Engineer: A tyrosine, the first of an adjacent pair on a helix, marks this site on the Halobacterial output domain-containing protein from Natronococcus. The target sequence is: MDPKFPIRRTEKDKSATVEVVKAVATIRDIPLEELPPLYYTIDTDALDTLVETKDNIIVRFEYQGFEVRVKPDEICLKEQ

The starting antibody Fv is: VH: EVQLVESGGGLVQPGGSLRLSCAASGFTISSYGMTWVRQAPGKGLEWVSVIWPDGSTYYADSVKGRFTISRHNSKNTLFLQMNSLRAEDTAVYYCARDDRLYGMLVWGQGTTVTVSS VL: DIQMTQSPSSLSASVGDRVTITCRASQSVRYLLNWYQQKPGKAPKLLIFAADLLKTGAPSRFSGSGSGTDFTLTISSLQPEDFATYYCQQSYNPKSLTFGQGTKLEIK

In silico complex, binder last:
Amino acid sequence: MDPKFPIRRTEKDKSATVEVVKAVATIRDIPLEELPPLYYTIDTDALDTLVETKDNIIVRFEYQGFEVRVKPDEICLKEQ
Amino acid sequence: EVQLVESGGGLVQPGGSLRLSCAASGFTISSYGMTWVRQAPGKGLEWVSVIWPDGSTYYADSVKGRFTISRHNSKNTLFLQMNSLRAEDTAVYYCARDDRLYGMLVWGQGTTVTVSS
Amino acid sequence: DIQMTQSPSSLSASVGDRVTITCRASQSVRYLLNWYQQKPGKAPKLLIFAADLLKTGAPSRFSGSGSGTDFTLTISSLQPEDFATYYCQQSYNPKSLTFGQGTKLEIK
């Protein structure tokens, strides 16, 4: 079973990096700071820059047992 | 349980050398940013140095060329080699794990370095 | 380096007061600003990370705000255990993890 968790990006003063980590922490029901830092998985500055400056981009990576897809207006998590 | 324990502080003359150690338990040191932060008596916190997982190292201007940060991954231990010590290096030295987004979440208890004639 | 300047350098306040401490960065650090609490003889403790995210277990009377260059730490109703020194620190530049000079909060 591959559940999908679409989350709209609504925090204008926060980055996709923060939103990904918050989403995973929420699903796992653990404190945010207990997750391994995302920047060990992907260049988080590059991720944030791409998503903030381009309209037609999808960044896909694996983090904490999820396939993560990040778009300018949405984050999708698929548990693996 | 995640823990950092510093050791190696002491009294040293100006111009001397000292090596600090920080033993980590409960996590793999090479997977995280590891940093040294010092505090002179009665003063604020001063960042000293960081080593990142990819092995890159950075230093505060006040210690560049004199201090070297390193780690021994099989011993899970962080080091700070301090050469050409000056009176202004007198401080409590803390090691800390830096998680960037989460800041310096884990700190040791500190070890005291005194540089005096 | 990104210089971090706290205001005030020291502050006297009474239990129950609302306290505000500010931190200004010499250039934008976006949201990568942390706050630490330090009591005498102890290592610092992380209080707030990413500008406004309260560390788990920290009292809810603490809050952070701001982005870019201007940040604020607020204690809504000061308690006796809150008398300490507070530091801001930026994580934006991974090559220099600079601290503010500190704000000492004392009992009036």

Analyst: Every structure and outcome here is a computed prediction, untested by experiment. H: and L: mark the binder's heavy and light chains, each numbered sequentially, and unprefixed residues are the target's. That tyrosine is Tyr39.

Engineer: What happens with H:D99V and L:L32Y? In CDR-H3, H:Asp99 rests against Pro37, while L:Leu32 in CDR-L1 has no consistent contact.

Analyst: The variant ranks about level with the start, which we keep. Valine still rests on Pro37, and tyrosine only grazes Asp48, so neither appears to add much here.

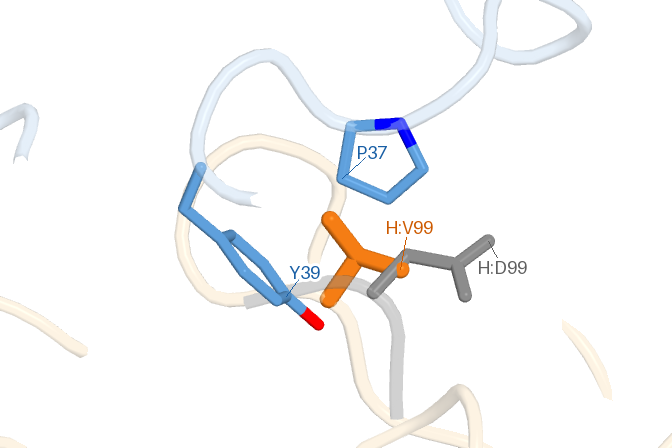
H:D99V near Pro37 and Tyr39, with the old side chain gray, the new one orange and target residues blue. In every panel, a dashed line is a polar contact in that particular model; some don't hold up in repeat predictions, and the text doesn't count them.

Engineer: How about H:L105I, L:A50P and L:D52E? H:Leu105 lies against Glu33. In CDR-L2, L:Ala50 grazes Lys14 and L:Asp52 forms a salt bridge with it.

Analyst: This ranks far lower, with no reliable binding pose. Proline may distort the loop, but the changes cannot be judged separately.

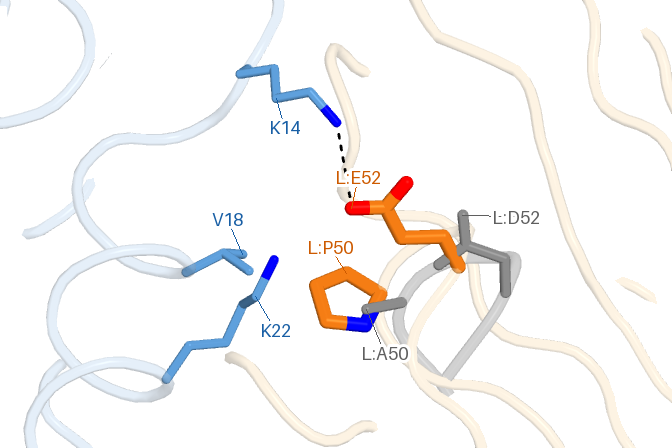
L:D52E and L:A50P with Lys14, Val18 and Lys22.

Engineer: And H:D99Y with L:F49Q? The aspartate meets Pro37, and the framework residue L:Phe49 covers Leu32 and Glu33.

Analyst: It is a much poorer predicted binder, and its placement is uncertain. Tyrosine may crowd Pro37, or polar glutamine may be a poor partner for Leu32.

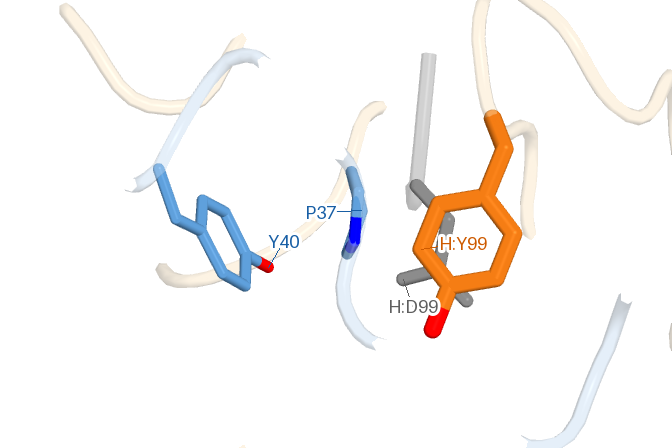
H:D99Y with Pro37 and Tyr40.

Engineer: Take H:Y32Q, H:L105D and L:A50S. H:Tyr32 in CDR-H1 contacts Pro37, H:Leu105 contacts Glu33, and L:Ala50 brushes Lys14.

Analyst: The modelled interaction gets much weaker, leaving no trustworthy pose. Losing a ring beside Pro37 and placing an acid near Glu33 are both plausible costs.

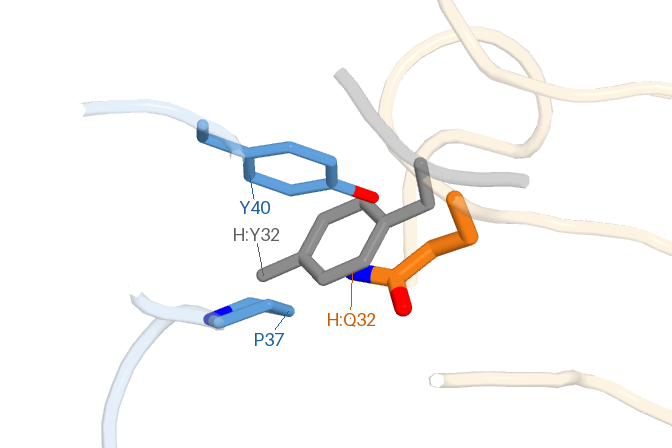
H:Y32Q with Pro37 and Tyr40.

Engineer: What of H:Y102S with L:F49L? H:Tyr102 nestles among Val21, Leu32, Glu33, Leu35 and Pro37, hydrogen bonding to the backbone of Leu32 and Leu35. L:Phe49 also touches Leu32 and Glu33.

Analyst: The pair is computed to be highly unfavorable, and no dependable pose emerges. Shrinking both rings probably uncovers a largely hydrophobic patch.

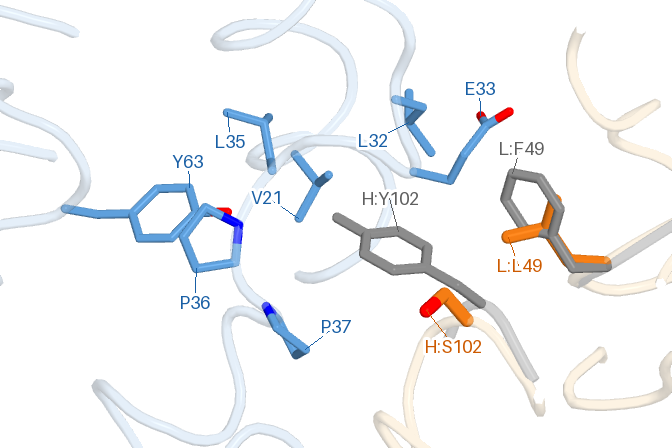
H:Y102S and L:F49L, laid onto the earlier pose, near Val21, Leu32, Glu33, Leu35 and Pro37.

Engineer: Consider L:Y31D, L:L53W and L:T56Q. L:Tyr31 lies along Lys14, Ser15 and Val18, hydrogen bonding to Ser15. L:Leu53 touches Lys22, and L:Thr56 touches Pro31 and hydrogen bonds with Glu33.

Analyst: This ranks higher, and all three carry forward. Tryptophan spreads across Lys22, Ala25 and Leu32. Aspartate retains Lys14 and Val18 and bonds to the Ser15 backbone, while glutamine keeps Pro31 and a backbone hydrogen bond with Glu33. The broader hydrophobic cover from tryptophan may help, though nothing isolates it.

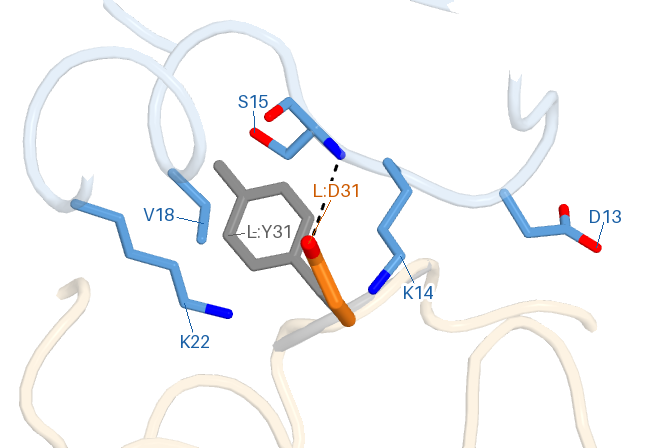
L:Y31D, with the old binder laid onto the new pose, near Lys14, Ser15 and Val18.

Engineer: From there, what about L:R30Y and L:L32Y? L:Arg30 runs along Asp13, Lys14 and Ser15 and forms salt bridges with Asp48 and Glu52. L:Leu32 now touches Val18.

Analyst: The modelled interaction gets stronger, so both stay. L:Tyr30 trades the salt bridges for a hydrogen bond to Glu52. L:Tyr32 keeps Val18 and adds packing and a hydrogen bond at Ser15. Since L:L32Y appeared in an earlier tie, any benefit may depend on its neighbors.

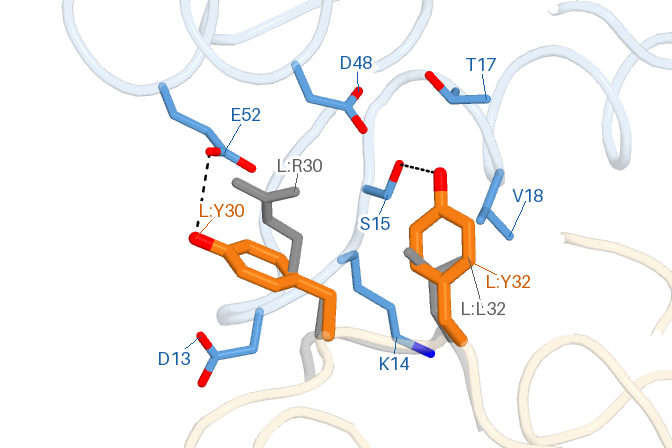
L:R30Y and L:L32Y with Asp13, Lys14, Ser15, Val18 and Glu52.

Engineer: Suppose we make L:Y30R and L:F49M. The tyrosine contacts Asp13, Lys14 and Glu52, and the phenylalanine covers Leu32 and Glu33.

Analyst: That is a better predicted binder and becomes the best design so far. Arginine regains the Glu52 salt bridge, and methionine preserves phenylalanine's contacts. Charge pairing or a more flexible nonpolar fit could explain the gain.

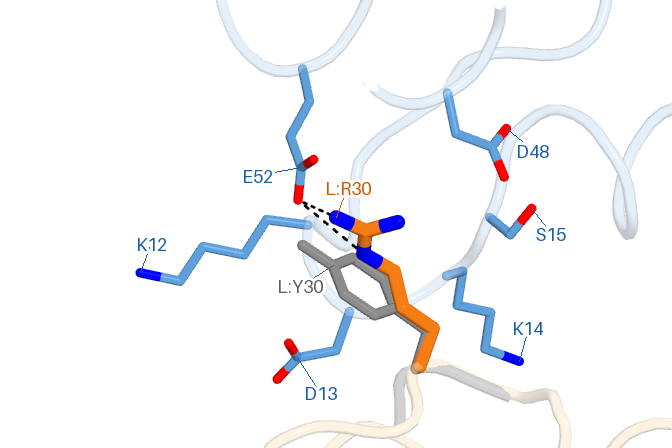
L:Y30R with Asp13, Ser15 and Glu52.

Engineer: How do H:G33D, H:Y102T and L:S28P fare? H:Gly33 grazes Tyr39, and L:Ser28 hydrogen bonds to Asp13. H:Tyr102 contacts Leu32, Glu33, Leu35 and Pro37, with a bond to the Leu35 backbone.

Analyst: They rank far lower. Threonine reaches only Leu32 and Glu33, proline loses Asp13, and aspartate still just skims Tyr39. The missing ring and hydrogen bonds probably share the cost.

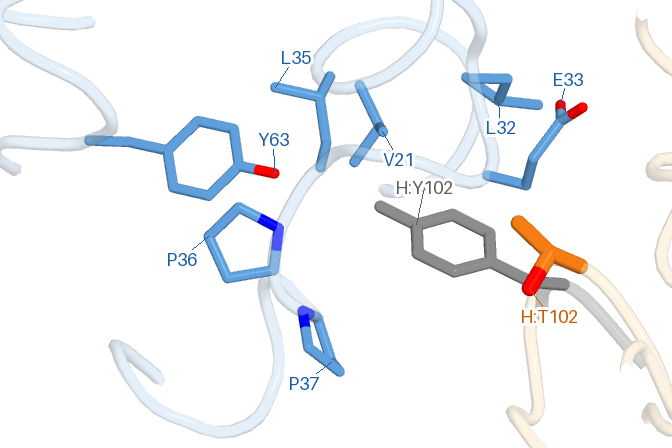
H:Y102T with Leu32, Glu33, Leu35 and Pro37.

Engineer: And H:D99G with L:Y32D? H:Asp99 now only brushes Pro37 and Tyr39. L:Tyr32 lies on Ser15 and Val18, hydrogen bonding to Ser15 and Asp48.

Analyst: The result is a far poorer predicted binder. L:Asp32 scarcely reaches Ser15 or Val18, and glycine only grazes Tyr39. The acid likely suits neither hydrophobic Val18 nor nearby Asp48, and glycine may loosen CDR-H3.

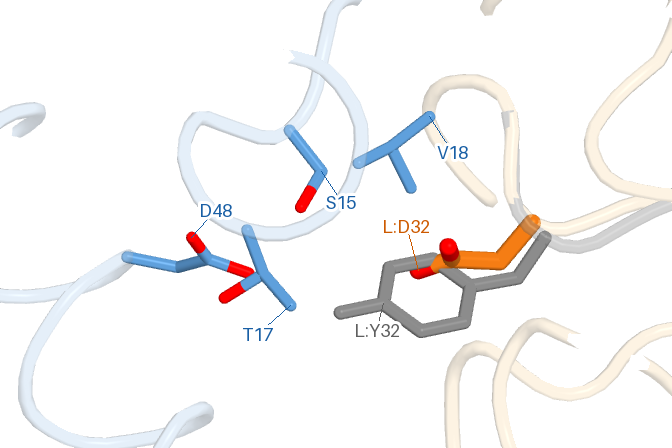
L:Y32D with Ser15, Val18 and Asp48.

Engineer: What about L:R30N and L:P94I? The arginine touches Asp13 and Ser15 and pairs with Glu52. L:Pro94, in CDR-L3, skims Asp45.

Analyst: The modelled interaction gets weaker. Asparagine keeps Asp13 but offers Glu52 only a hydrogen bond, isoleucine finds no stable partner, and L:Tyr32 loses its bond to Asp48. Lost charge or an altered CDR-L3 shape could be responsible.

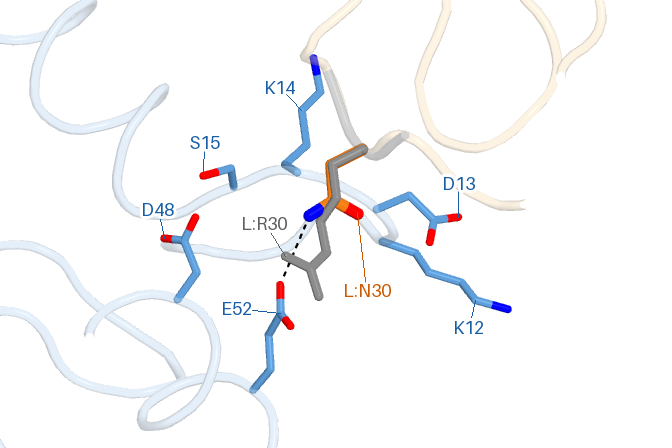
L:R30N with Asp13, Ser15 and Glu52.

Engineer: Take H:Y102T with L:D52G. The tyrosine spans Leu32, Glu33, Leu35 and Pro37, and L:Asp52 now pairs with Lys22.

Analyst: This is computed to be unfavorable. Threonine again misses Leu35 and Pro37, and glycine gives up the salt bridge. The drop is milder than with the earlier H:Y102T, hinting that H:G33D or L:S28P added a penalty there.

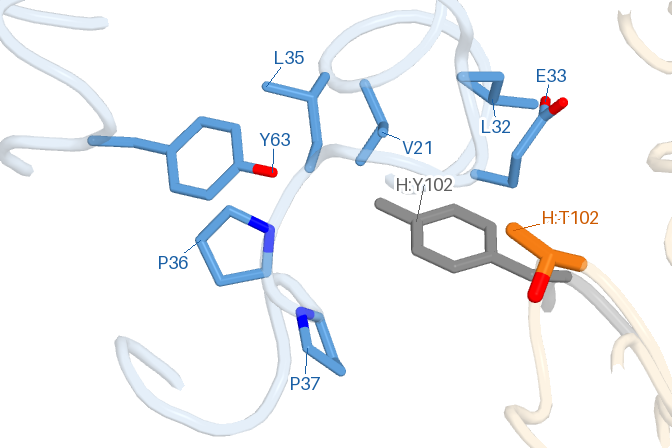
H:Y102T beside Leu32, Glu33, Leu35 and Pro37.

Engineer: What comes of H:G33M, H:D99V and L:S91D? H:Gly33 and H:Asp99 both brush Tyr39, the latter also Pro37. L:Ser91 has no lasting target contact.

Analyst: The variant ranks higher, and all three are kept. Valine sits against Pro37 and Tyr39, H:Trp52 and H:Arg100 also settle on Tyr39, and H:Arg100 adds a backbone hydrogen bond there. Methionine only grazes Tyr39, and L:Asp91 stays out of contact. Nonpolar packing around these rings may help, but H:D99V was part of an earlier tie, so it cannot take sole credit.

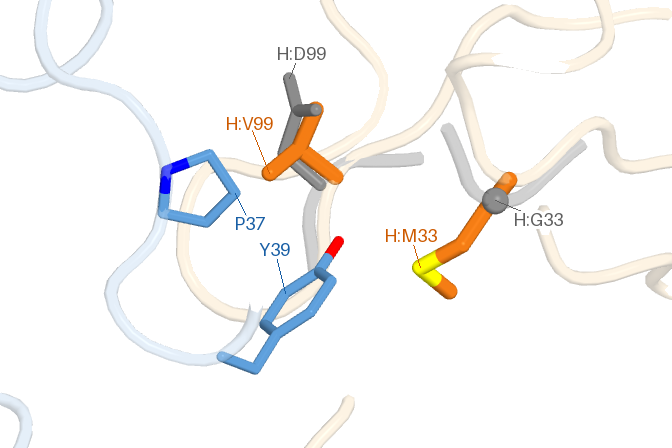
H:D99V and H:G33M with Pro37 and Tyr39.

Engineer: Consider H:Y102S, L:D31S and L:M49Y. H:Tyr102 contacts Leu32, Glu33, Pro37 and the Leu35 backbone. L:Asp31 meets Lys14, Val18 and the Ser15 backbone, and L:Met49 covers Leu32 and Glu33.

Analyst: It ranks far below the best design so far. H:Ser102 hardly reaches Leu32, and L:Ser31 retains only Val18. L:Tyr49 adds hydrogen bonds to Glu33, but these apparently cannot offset the losses.

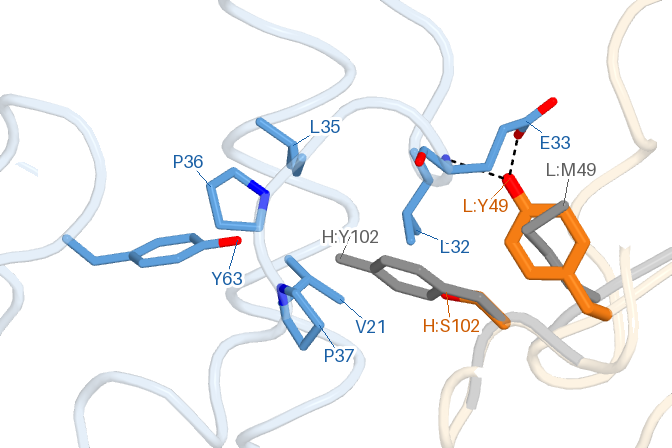
H:Y102S and L:M49Y with Leu32, Glu33, Leu35 and Pro37.

Engineer: How about L:R30S and L:D31E? The arginine touches Asp13 and pairs with Glu52, while the aspartate meets Lys14, Ser15 and Val18.

Analyst: The modelled interaction is essentially unchanged, so neither is adopted. Serine drops Glu52 and bonds to the Asp13 backbone, while the longer glutamate forms salt bridges with Lys14 and Lys22. The new charge pairing may compensate for the old.

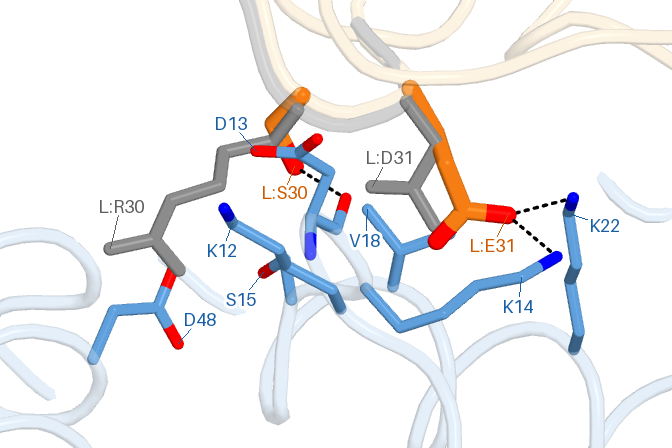
L:D31E and L:R30S with Asp13, Lys14, Val18 and Lys22.

Engineer: And H:Y102D with L:Y32D? The heavy-chain tyrosine contacts Leu32, Glu33, Leu35 and Pro37, and the light-chain one rests on Val18.

Analyst: These are computed to be strongly unfavorable, with no credible pose. Both swap a ring for a short acid against hydrophobic surface, which probably sacrifices packing and buries charge.

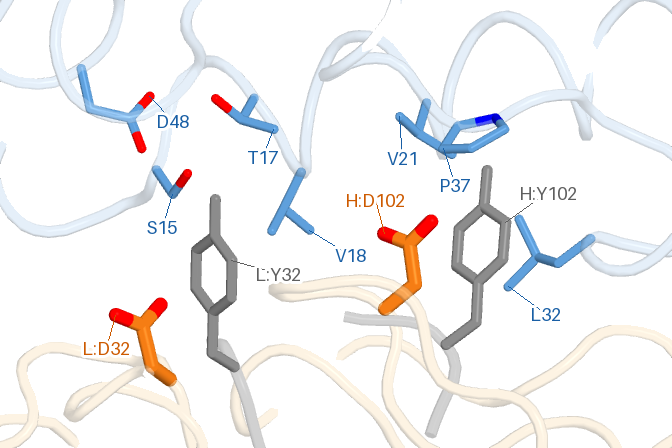
H:Y102D and L:Y32D with Val18, Leu32, Pro37 and Asp48.

Engineer: What about L:S28R and L:D31Y? L:Ser28 grazes Asp13, and L:Asp31 contacts Lys14, Val18 and the Ser15 backbone.

Analyst: The ranking barely moves, and neither is kept. Arginine only brushes Lys12 and Asp13. Tyrosine lies on Asp13, Lys14 and Val18 without the Ser15 bond, so added packing may balance that loss.

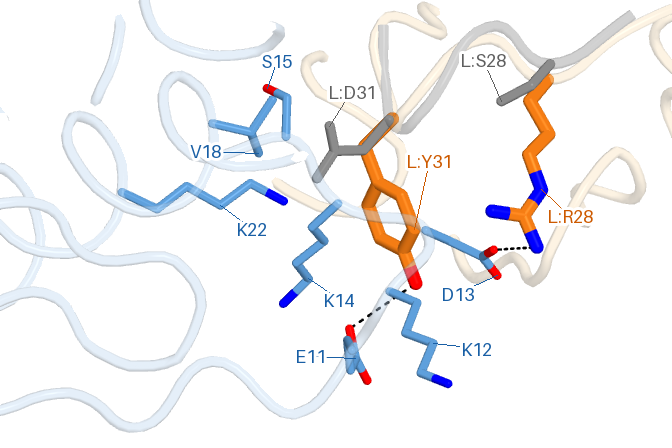
L:D31Y and L:S28R with Lys12, Asp13, Lys14 and Val18.

Engineer: Which design is best overall?

Analyst: The one combining H:G33M, H:D99V, L:Y31D, L:L32Y, L:F49M, L:L53W, L:T56Q and L:S91D. It ranks far higher than the start, with a confidently predicted interface. Its sequence is: VH: EVQLVESGGGLVQPGGSLRLSCAASGFTISSYMMTWVRQAPGKGLEWVSVIWPDGSTYYADSVKGRFTISRHNSKNTLFLQMNSLRAEDTAVYYCARDVRLYGMLVWGQGTTVTVSS VL: DIQMTQSPSSLSASVGDRVTITCRASQSVRDYLNWYQQKPGKAPKLLIMAADWLKQGAPSRFSGSGSGTDFTLTISSLQPEDFATYYCQQDYNPKSLTFGQGTKLEIK

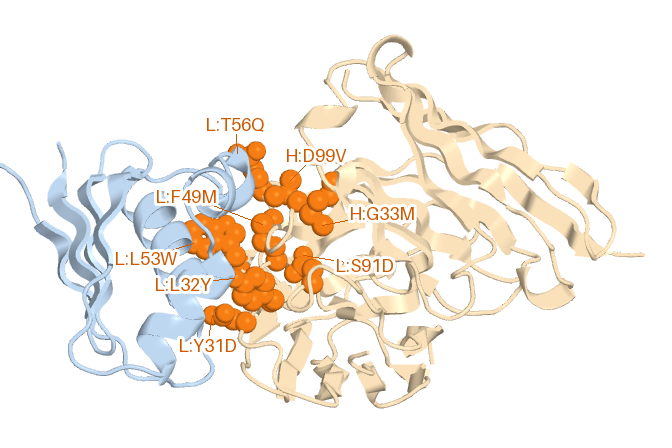
The final complex, with the target pale blue, the binder pale orange and side chains that differ from the start as orange spheres.

Engineer: So what does this target want from a binder?

Analyst: The predictions favor broad, mostly nonpolar coverage around Leu32: H:Tyr102 reaching Pro37 and the Leu35 backbone, methionine at L:49, and tryptophan at L:53 extending over Lys22 and Ala25. They also favor L:Tyr32 on Val18, and H:Val99, H:Trp52 and H:Arg100 around Tyr39.

Complementary charges complete the modelled interface, with H:Arg100 at Asp45, L:Asp52 at Lys22 and L:Arg30 at Glu52. The last seems dispensable when L:Glu31 pairs with the lysines, and L:31 also tolerates tyrosine.

The predictions argue against small or acidic residues at H:102 and aspartate at L:32, since every variant carrying one ranks lower. Changes always come in combination here, so these preferences remain inferences.